# A minibinder at the strand edge of Rothia regucalcin

The surface that this binder covered on Rothia regucalcin consisted of an exposed β-strand, a neighbouring loop rich in hydrophobic side chains, and a patch containing two tryptophans. All structures and outcomes described here were computed, and none was tested experimentally.

Target sequence: MSTNENLTSAEIIKRFNHFYDCWLDSITITYAKGTAVRLRFCAVDRNHVDGGWEKAATDDVWRYVTVTLEDISDYRVQGPFISICSGVHVLERDGKIGLDIEGDNDNPETFEDIAEADIYFIAESATWELGPLGVHCCEGT

Starting binder, 86 residues: MPDSVSVTIDNLLPPPAEESEAESLFRRAGRPEVPIVLRLRVVKDGTVVETSETIVIRRDGGEGQRLFQATLDALLAEARRLAAAL

Computed backbone of the complex, before any changes:
């Protein structure tokens, strides 16, 4: 049973080390009354790791991390997404949230900075959910 | 008029659990071909219609990356067209 405590984007980004060396499993863009995006990451939970990333090879420290972004006002998905080498970046400003995948700017200060990335989303809200520890992140069946 | 229309991009890389993390990261970085599944899903009154296509992408660029982007852009455009009736 996973817990969906009130996790902020800042807490998630810190806990999962900006998703550096993690995988983005999927992107789902849904058009209904508004536009929503769901991203699923497979990531090492730093709260459960002793001894650094080399010991994180076991499944018992990996978990799915899902963010649902609601009321998307702008987004782009350009190019493939597999592993995350330069991180995931988040900007919260003016009641909105911007999120990029692999953006070159490590410290975006404007939504224009977020929008420089090949893959980004600008939304009114974000809800983070953690799956159980010990999942096989790339088993697509 | 659909209740929702969605496009999903799924990565089909094998799990890292059977090798060291260092080997897994380098294996993924060195892989010449990566399968990605693109899906269009339409939901209307509880009925789901879904189509999918698997596109293999070469990490060195090439036609797979162009095909992926063209297919994704087309699916997103179709999804937006269908959703305009919501």
């Amino acid at each position: 049973m996973s817990t969906n405590e009130n996790l902020t984007s800042a807490e998630i980004i810190k806990r999962f080390n900006h998703f550096y060396d993690c995988w983005l499993d999927s992107i789902t863009i849904t058009y209904a009354k508004g536009t929503a995006v769901r991203l699923r990451f497979c990531a090492v939970d730093r709260n459960h790791v002793d001894g650094g990333w080399e010991k994180a090879a076991t499944d018992d420290v990996w978990r799915y991390v899902t963010v649902t972004l609601e009321d998307i006002s702008d987004y782009r998905v350009q190019g493939p997404f597999i592993s995350i080498c330069s991180g995931v970046h988040v900007l919260e400003r003016d009641g909105k949230i911007g999120l990029d995948i692999e953006g070159d700017n490590d410290n975006p200060e404007t939504f224009e900075d977020i929008a420089e990335a090949d893959i980004y989303f600008i939304a009114e809200s974000a809800t983070w959910e953690l799956g159980p520890l010990g999942v096989h992140c790339c088993e697509g069946t | 008029m659909p209740d929702s229309v969605s496009v999903t991009i799924d990565n089909l890389l094998p799990p890292p659990a059977e090798e060291s993390e260092a080997e897994s990261l380098f294996r993924r970085a060195g892989r010449p071909e990566v399968p990605i599944v693109l899906r269009l899903r339409v939901v209307k009154d509880g009925t789901v219609v879904e189509t999918s296509e698997t596109i293999v992408i070469r990490r060195d660029g090439g036609e797979g990356q162009r095909l992926f982007q063209a297919t994704l852009d087309a699916l997103l455009a179709e999804a937006r067209r269908l959703a305009a009736a919501l």

The binder's first strand paired with the target's, with binder Val5, Val7, Ile9 and Asn11 making backbone hydrogen bonds to target Tyr31, Ile29, Ile27 and Asp25, respectively. Its first helix lay against target Trp23, while its second ran from target Gly79 to Tyr31. Each design was made from the running best, initially this starting binder.

## The binder's loops and helices

E19M, in the loop before the first helix, came out level with the running best in the prediction. Binder Glu19 had only grazed target Ala57, and methionine found no lasting partner. Elsewhere, binder Pro16 gained contact with target Trp62, while binder Asn11 lost its packing against target Asp25.

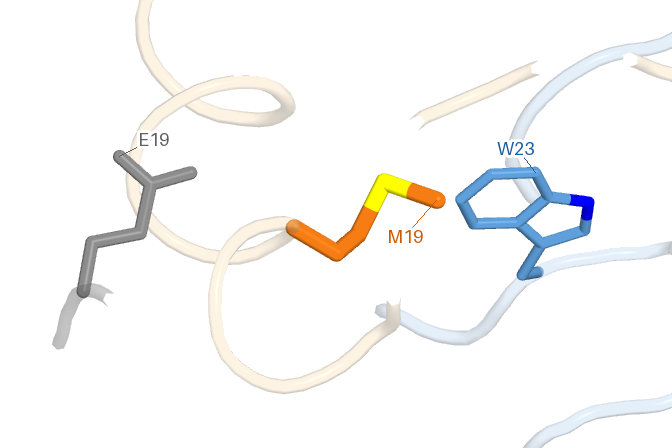
E19M near target Trp23, with the old side chain in gray, the new one in orange and target residues in blue. Each close-up shows one of several predicted models, with close polar atoms joined by dashes; only those that persist from model to model count as bonds in the text.

P15K, in the same loop, was expected to make no real difference. Binder Pro15 had rested against target Cys138, whereas lysine merely brushed target Asp59, Cys137 and Cys138, forming no steady salt bridge.

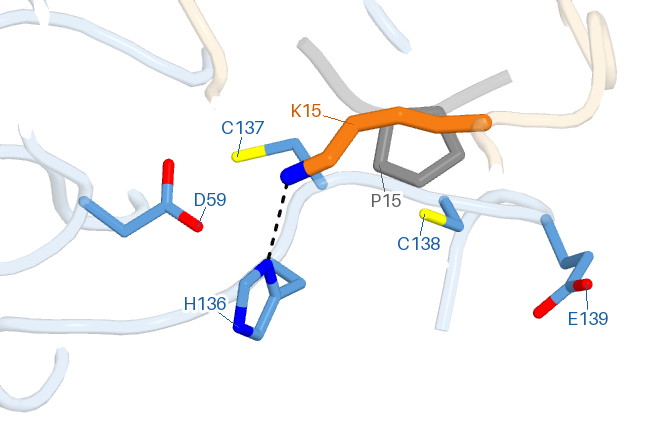
P15K with target Asp59, Cys137 and Cys138.

The prediction for P14V+Q69N was also about unchanged. Valine settled against target Cys138, which binder Pro14 had hardly reached. In the second helix, asparagine preserved binder Gln69's contact with target Gln78 and its hydrogen bond to the Gly79 backbone. The shorter amide lost the bond to target Val77, so a gain may have offset a loss.

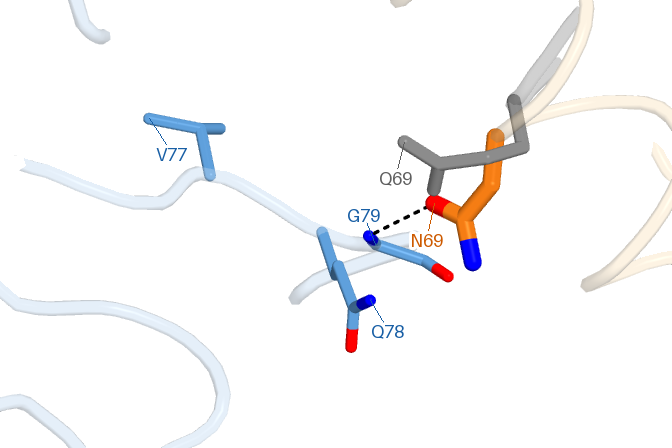
Q69N beside target Val77, Gln78 and Gly79.

R59E, a charge reversal in the loop after the third strand, was expected neither to help nor to hurt. Where arginine had only skimmed target Ile82, glutamate lay against it and hydrogen-bonded to its backbone. Binder Phe26 also gained contacts with target Asp21, Cys22 and Trp62. The contacts did not explain the lack of benefit.

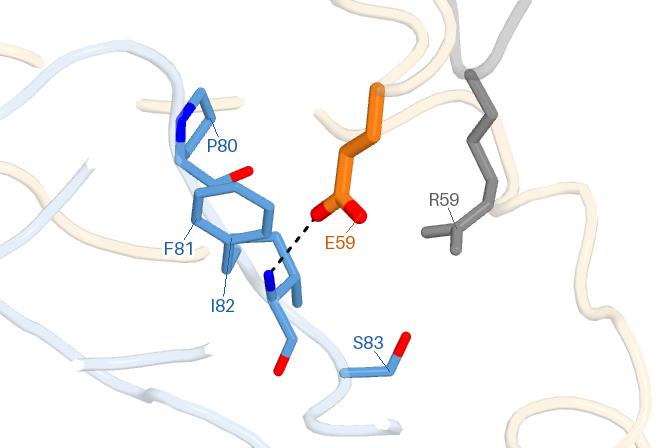
R59E beside the target loop from Pro80 to Ser83.

E21G+L86M finished even with the running best in the prediction. In the first helix, binder Glu21's faint contact with target Trp62 gave way to a hydrogen bond from the glycine backbone to target Asp59. At the C-terminus, methionine touched target Ala32 as leucine had. Binder Leu25 and Gln65 gained contacts with target Trp62 and Gly79, respectively, while binder Ile57 left target Pro80. None of the substitutions so far was kept.

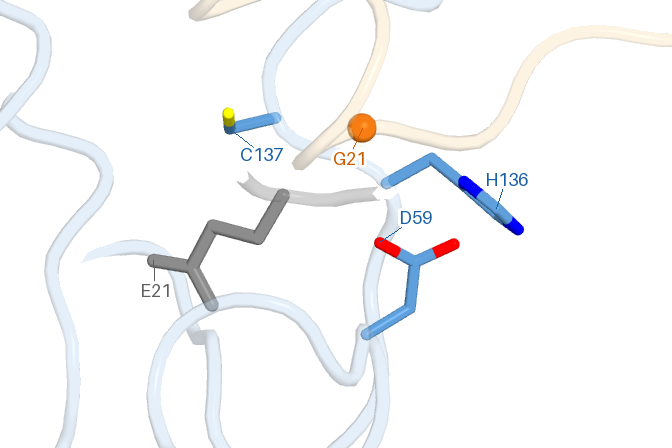
E21G with target Asp59, His136 and Cys137.

## The pairing strand and the loop beyond it

S4N, at the start of the first strand, came out ahead in the prediction. Serine had made only glancing contact with target Thr30, Tyr31 and Ala32, while asparagine sat against Thr30 and Ala32, suggesting that its extra reach supported this end of the strand pair. Binder Ala29 also met target Trp23, and binder Leu76 met target Tyr31, although packing against target Asp25 and Cys138 was lost. This design became the running best.

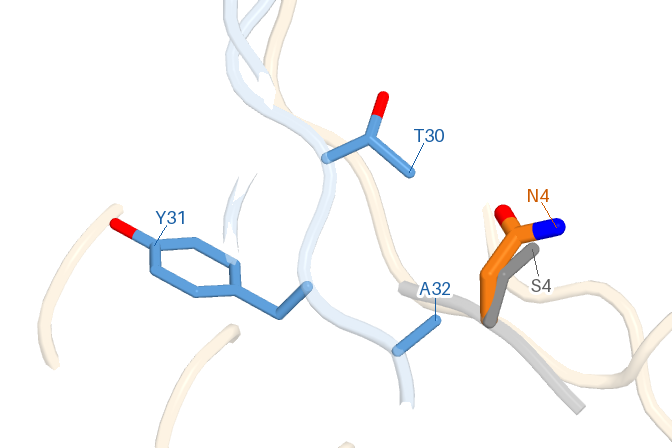
S4N opposite target Thr30, Tyr31 and Ala32.

Adding L13V in the following loop left the prediction about where it was, and it was not retained. Leucine had leaned on target Trp23, but the shorter valine only grazed target Cys138. Binder Ala29 also left Trp23, so neither contact with that ring appeared essential.

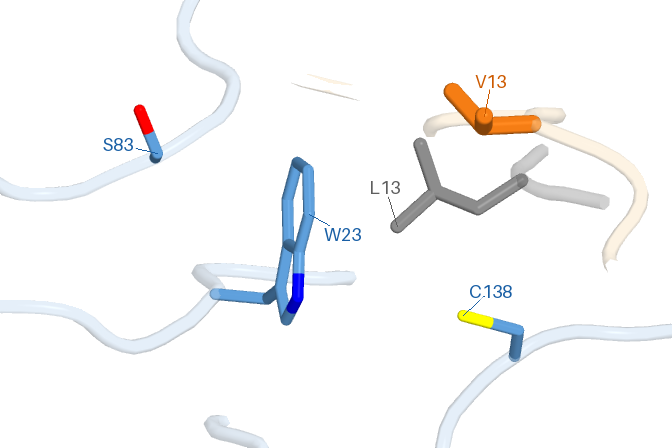
L13V with target Trp23, Ser83 and Cys138.

D10K+I36L came out level in the prediction and was set aside. Binder Asp10 had placed a negative charge near target Asp25, and lysine turned that into a salt bridge. On the second strand, leucine reached target Phe81, where binder Ile36 had lacked a steady partner. Both changes looked chemically favorable, though an exposed salt bridge often does little more than repay the cost of displacing water.

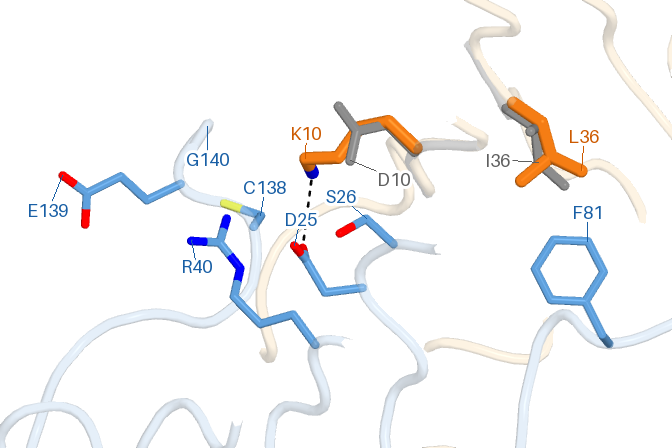
D10K+I36L with target residues including Asp25, Ser26 and Phe81.

## The helices and the tryptophan patch

A29V, in the first helix, was expected to have little effect and was not carried forward. Alanine had touched target Trp23, whereas the branched valine held no steady contact. The binder shifted on the target, and its Asn11 regained packing against target Asp25.

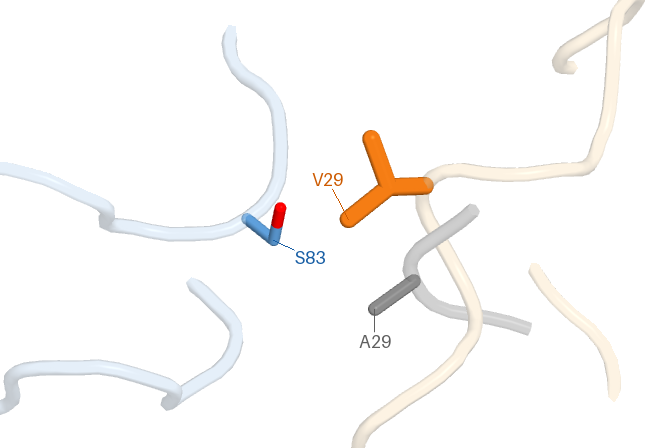
A29V with target Ser83.

E21I+Q65E was expected to help, and it joined S4N in the running best. Binder Glu21 had scarcely reached target Ala57, but isoleucine nestled against target Val44 and Trp62, nonpolar partners suited to its side chain. In the second helix, glutamate lay on target Pro80 as glutamine had. The binder also shifted, bringing its Leu25 onto target Ile84 and its Ile36 and Ile57 onto target Ile82. Added hydrophobic burial was a plausible cause, consistent with the neutral design that carried glycine at position 21, but neither substitution was tested alone.

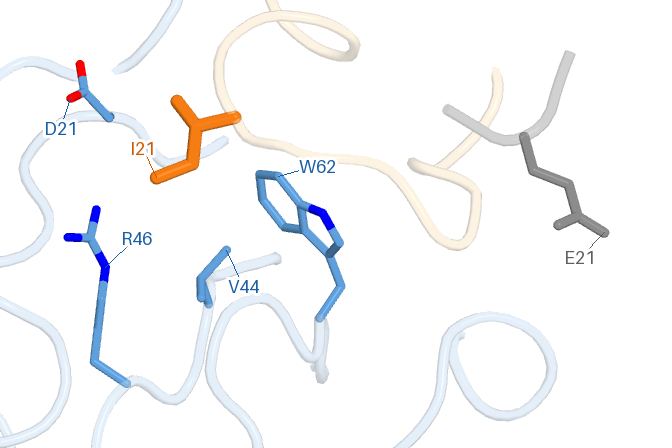
E21I with target Asp21, Val44, Arg46 and Trp62.

## The strand pair and the target's Phe81 loop

V7W+F68W fell far behind the running best in the prediction and was dropped. Binder Val7 had paired with target Ile29, and binder Phe68, in the second helix, had covered target Gly79 and Pro80. The new design could not be placed reliably on the target, so its contacts were unknown. One or both tryptophans may have crowded the interface or disturbed the binder's fold.

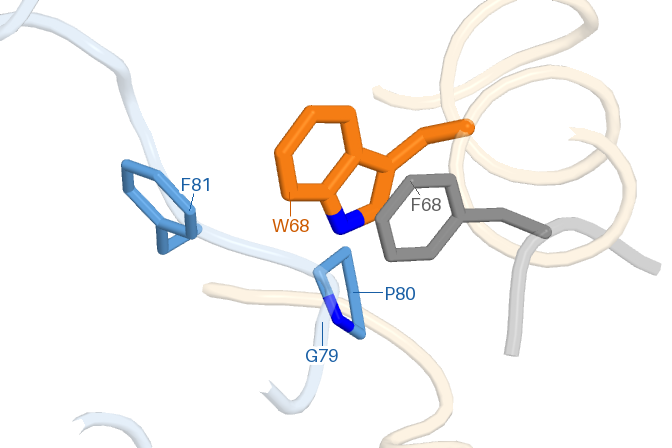
F68W with target Gly79, Pro80 and Phe81.

N11H+E18R was expected to hurt and was not kept. Histidine preserved binder Asn11's hydrogen bonds to target Asp25 and Phe81 and added one to the backbone of target Leu24, but no longer packed against Asp25. Binder position 18, in the loop, stayed marginal with either side chain. Binder Leu25, Ile36 and Ile57 lost their contacts with target Ile84 and Ile82, which may have outweighed the new bond.

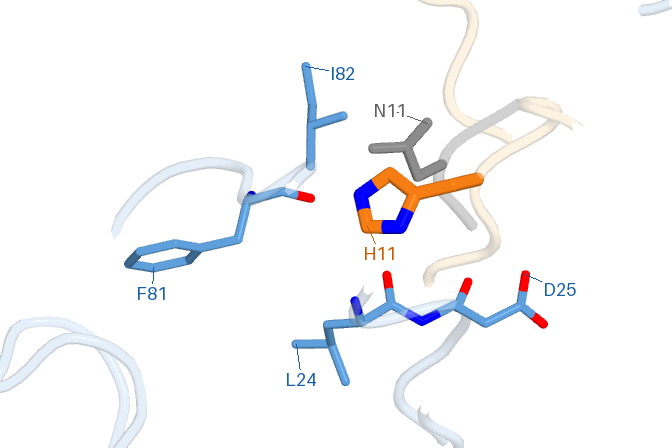
N11H among target Leu24, Asp25, Phe81 and Ile82.

With V5I+I9Y, the design came out behind in the prediction, and the running best stood. Both strand positions kept their backbone pairing. Tyrosine retained binder Ile9's contact with target Phe81, reached target Ile27 and Pro80, and hydrogen-bonded to the Phe81 backbone. However, binder Asn11 lost its hold on Phe81, and binder Ile36 left target Ile82. The larger ring perhaps displaced its neighbours, though an effect of V5I could not be excluded.

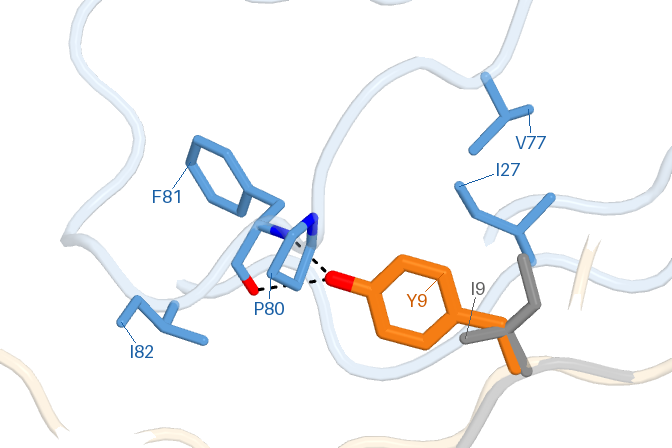
I9Y with target Ile27, Pro80, Phe81 and Ile82.

## The flanks of the interface

R28P+R80Q, one substitution in each helix, was expected to hurt and was discarded. Binder Arg28 had lain against target Trp23 and formed a salt bridge with target Asp25. Proline did neither, and it also tends to disrupt helices. Glutamine kept binder Arg80's contact with target Tyr31 but lost the hydrogen bond to target Tyr75. Other residues of the first helix took up Trp23, yet packing against target Ile82 and Ile84 diminished. The cost could not be assigned to either substitution alone.

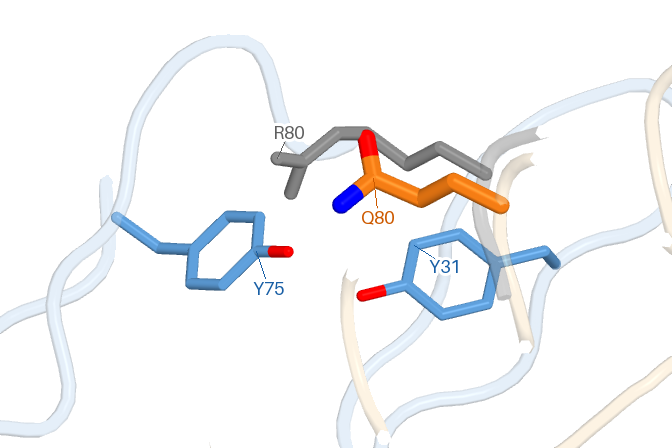
R80Q beside target Tyr31 and Tyr75.

The loop substitution P16F came out behind in the prediction and was not adopted. Proline had fitted against target Cys42 and Trp62, while the larger phenylalanine found no stable partner. Binder Ile21 reached Cys42 instead, but binder Leu25, Ile36 and Ile57 came away from target Ile84 and Ile82. Proline's compact, rigid ring probably helped shape the loop to this surface.

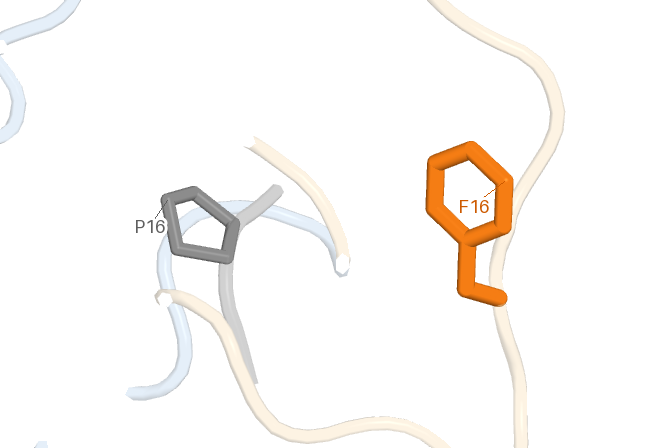
P16F, with no target residue close enough to be drawn.

R59D was expected to hurt, leaving the running best unchanged. By this stage binder Arg59 lay against target Ile82 and hydrogen-bonded to its backbone. Aspartate made no steady contact, and binder Val34 and Ile36 also lost Ile82. Because glutamate had reached that residue without penalty, short length seemed a likelier cause than negative charge, although R59E was tested on the starting binder.

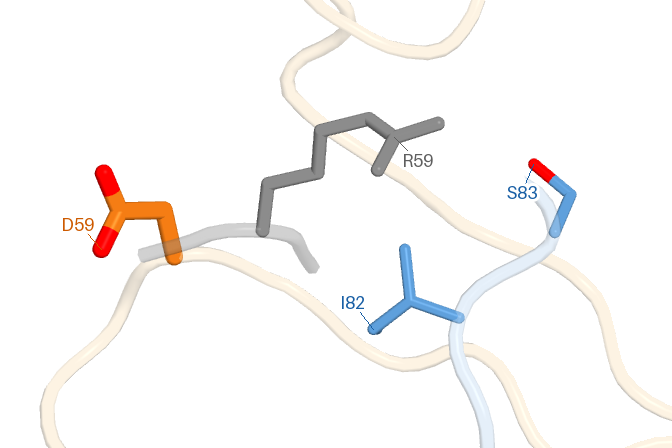
R59D near target Ile82 and Ser83.

## The interface as a whole

The best design overall carried S4N+E21I+Q65E. It came out far ahead of the start in the prediction, with a confidently modelled interface.

Final sequence: MPDNVSVTIDNLLPPPAEESIAESLFRRAGRPEVPIVLRLRVVKDGTVVETSETIVIRRDGGEGERLFQATLDALLAEARRLAAAL

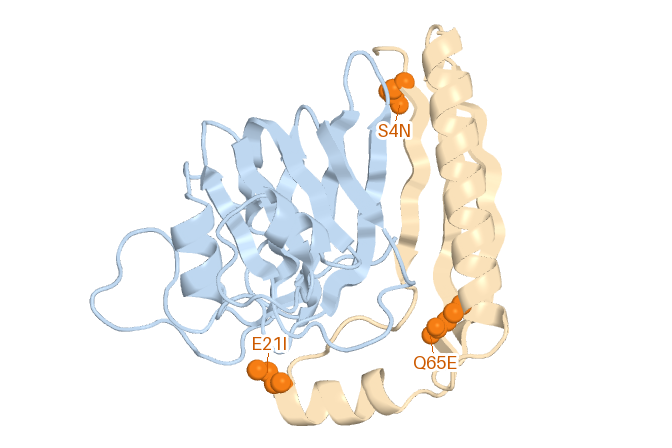
The final complex, with the target in pale blue, the binder in pale orange and the side chains changed by S4N+E21I+Q65E as orange spheres.

The predictions favored a binder strand paired along target Asp25 to Tyr31, with asparagine at binder positions 4 and 11 and β-branched side chains at 5, 7 and 9. Beside it, binder Phe68, Leu72 and Leu76 covered target Pro80, Val77 and Ile29, while the long polar side chains of binder Gln69 and Arg80 supplied hydrogen bonds.

Around the target's tryptophans, the favored binder had proline at 16, a hydrophobic isoleucine at 21 (introduced together with glutamate at 65) and arginine at 28. Target Ile82 and Ile84 were best covered by aliphatic side chains at binder positions 25, 34, 36 and 57, with a long side chain at 59. Every design that fell behind and could still be placed had lost part of that cover.

The predictions argued against the designs with bulkier aromatics at binder positions 7, 9, 11, 16 or 68, with aspartate at 59, or with proline at 28 alongside glutamine at 80. Changes at loop positions 13, 14, 15 and 19 offered no predicted gain, and extra hydrogen bonds or a new salt bridge were not enough to put a design ahead.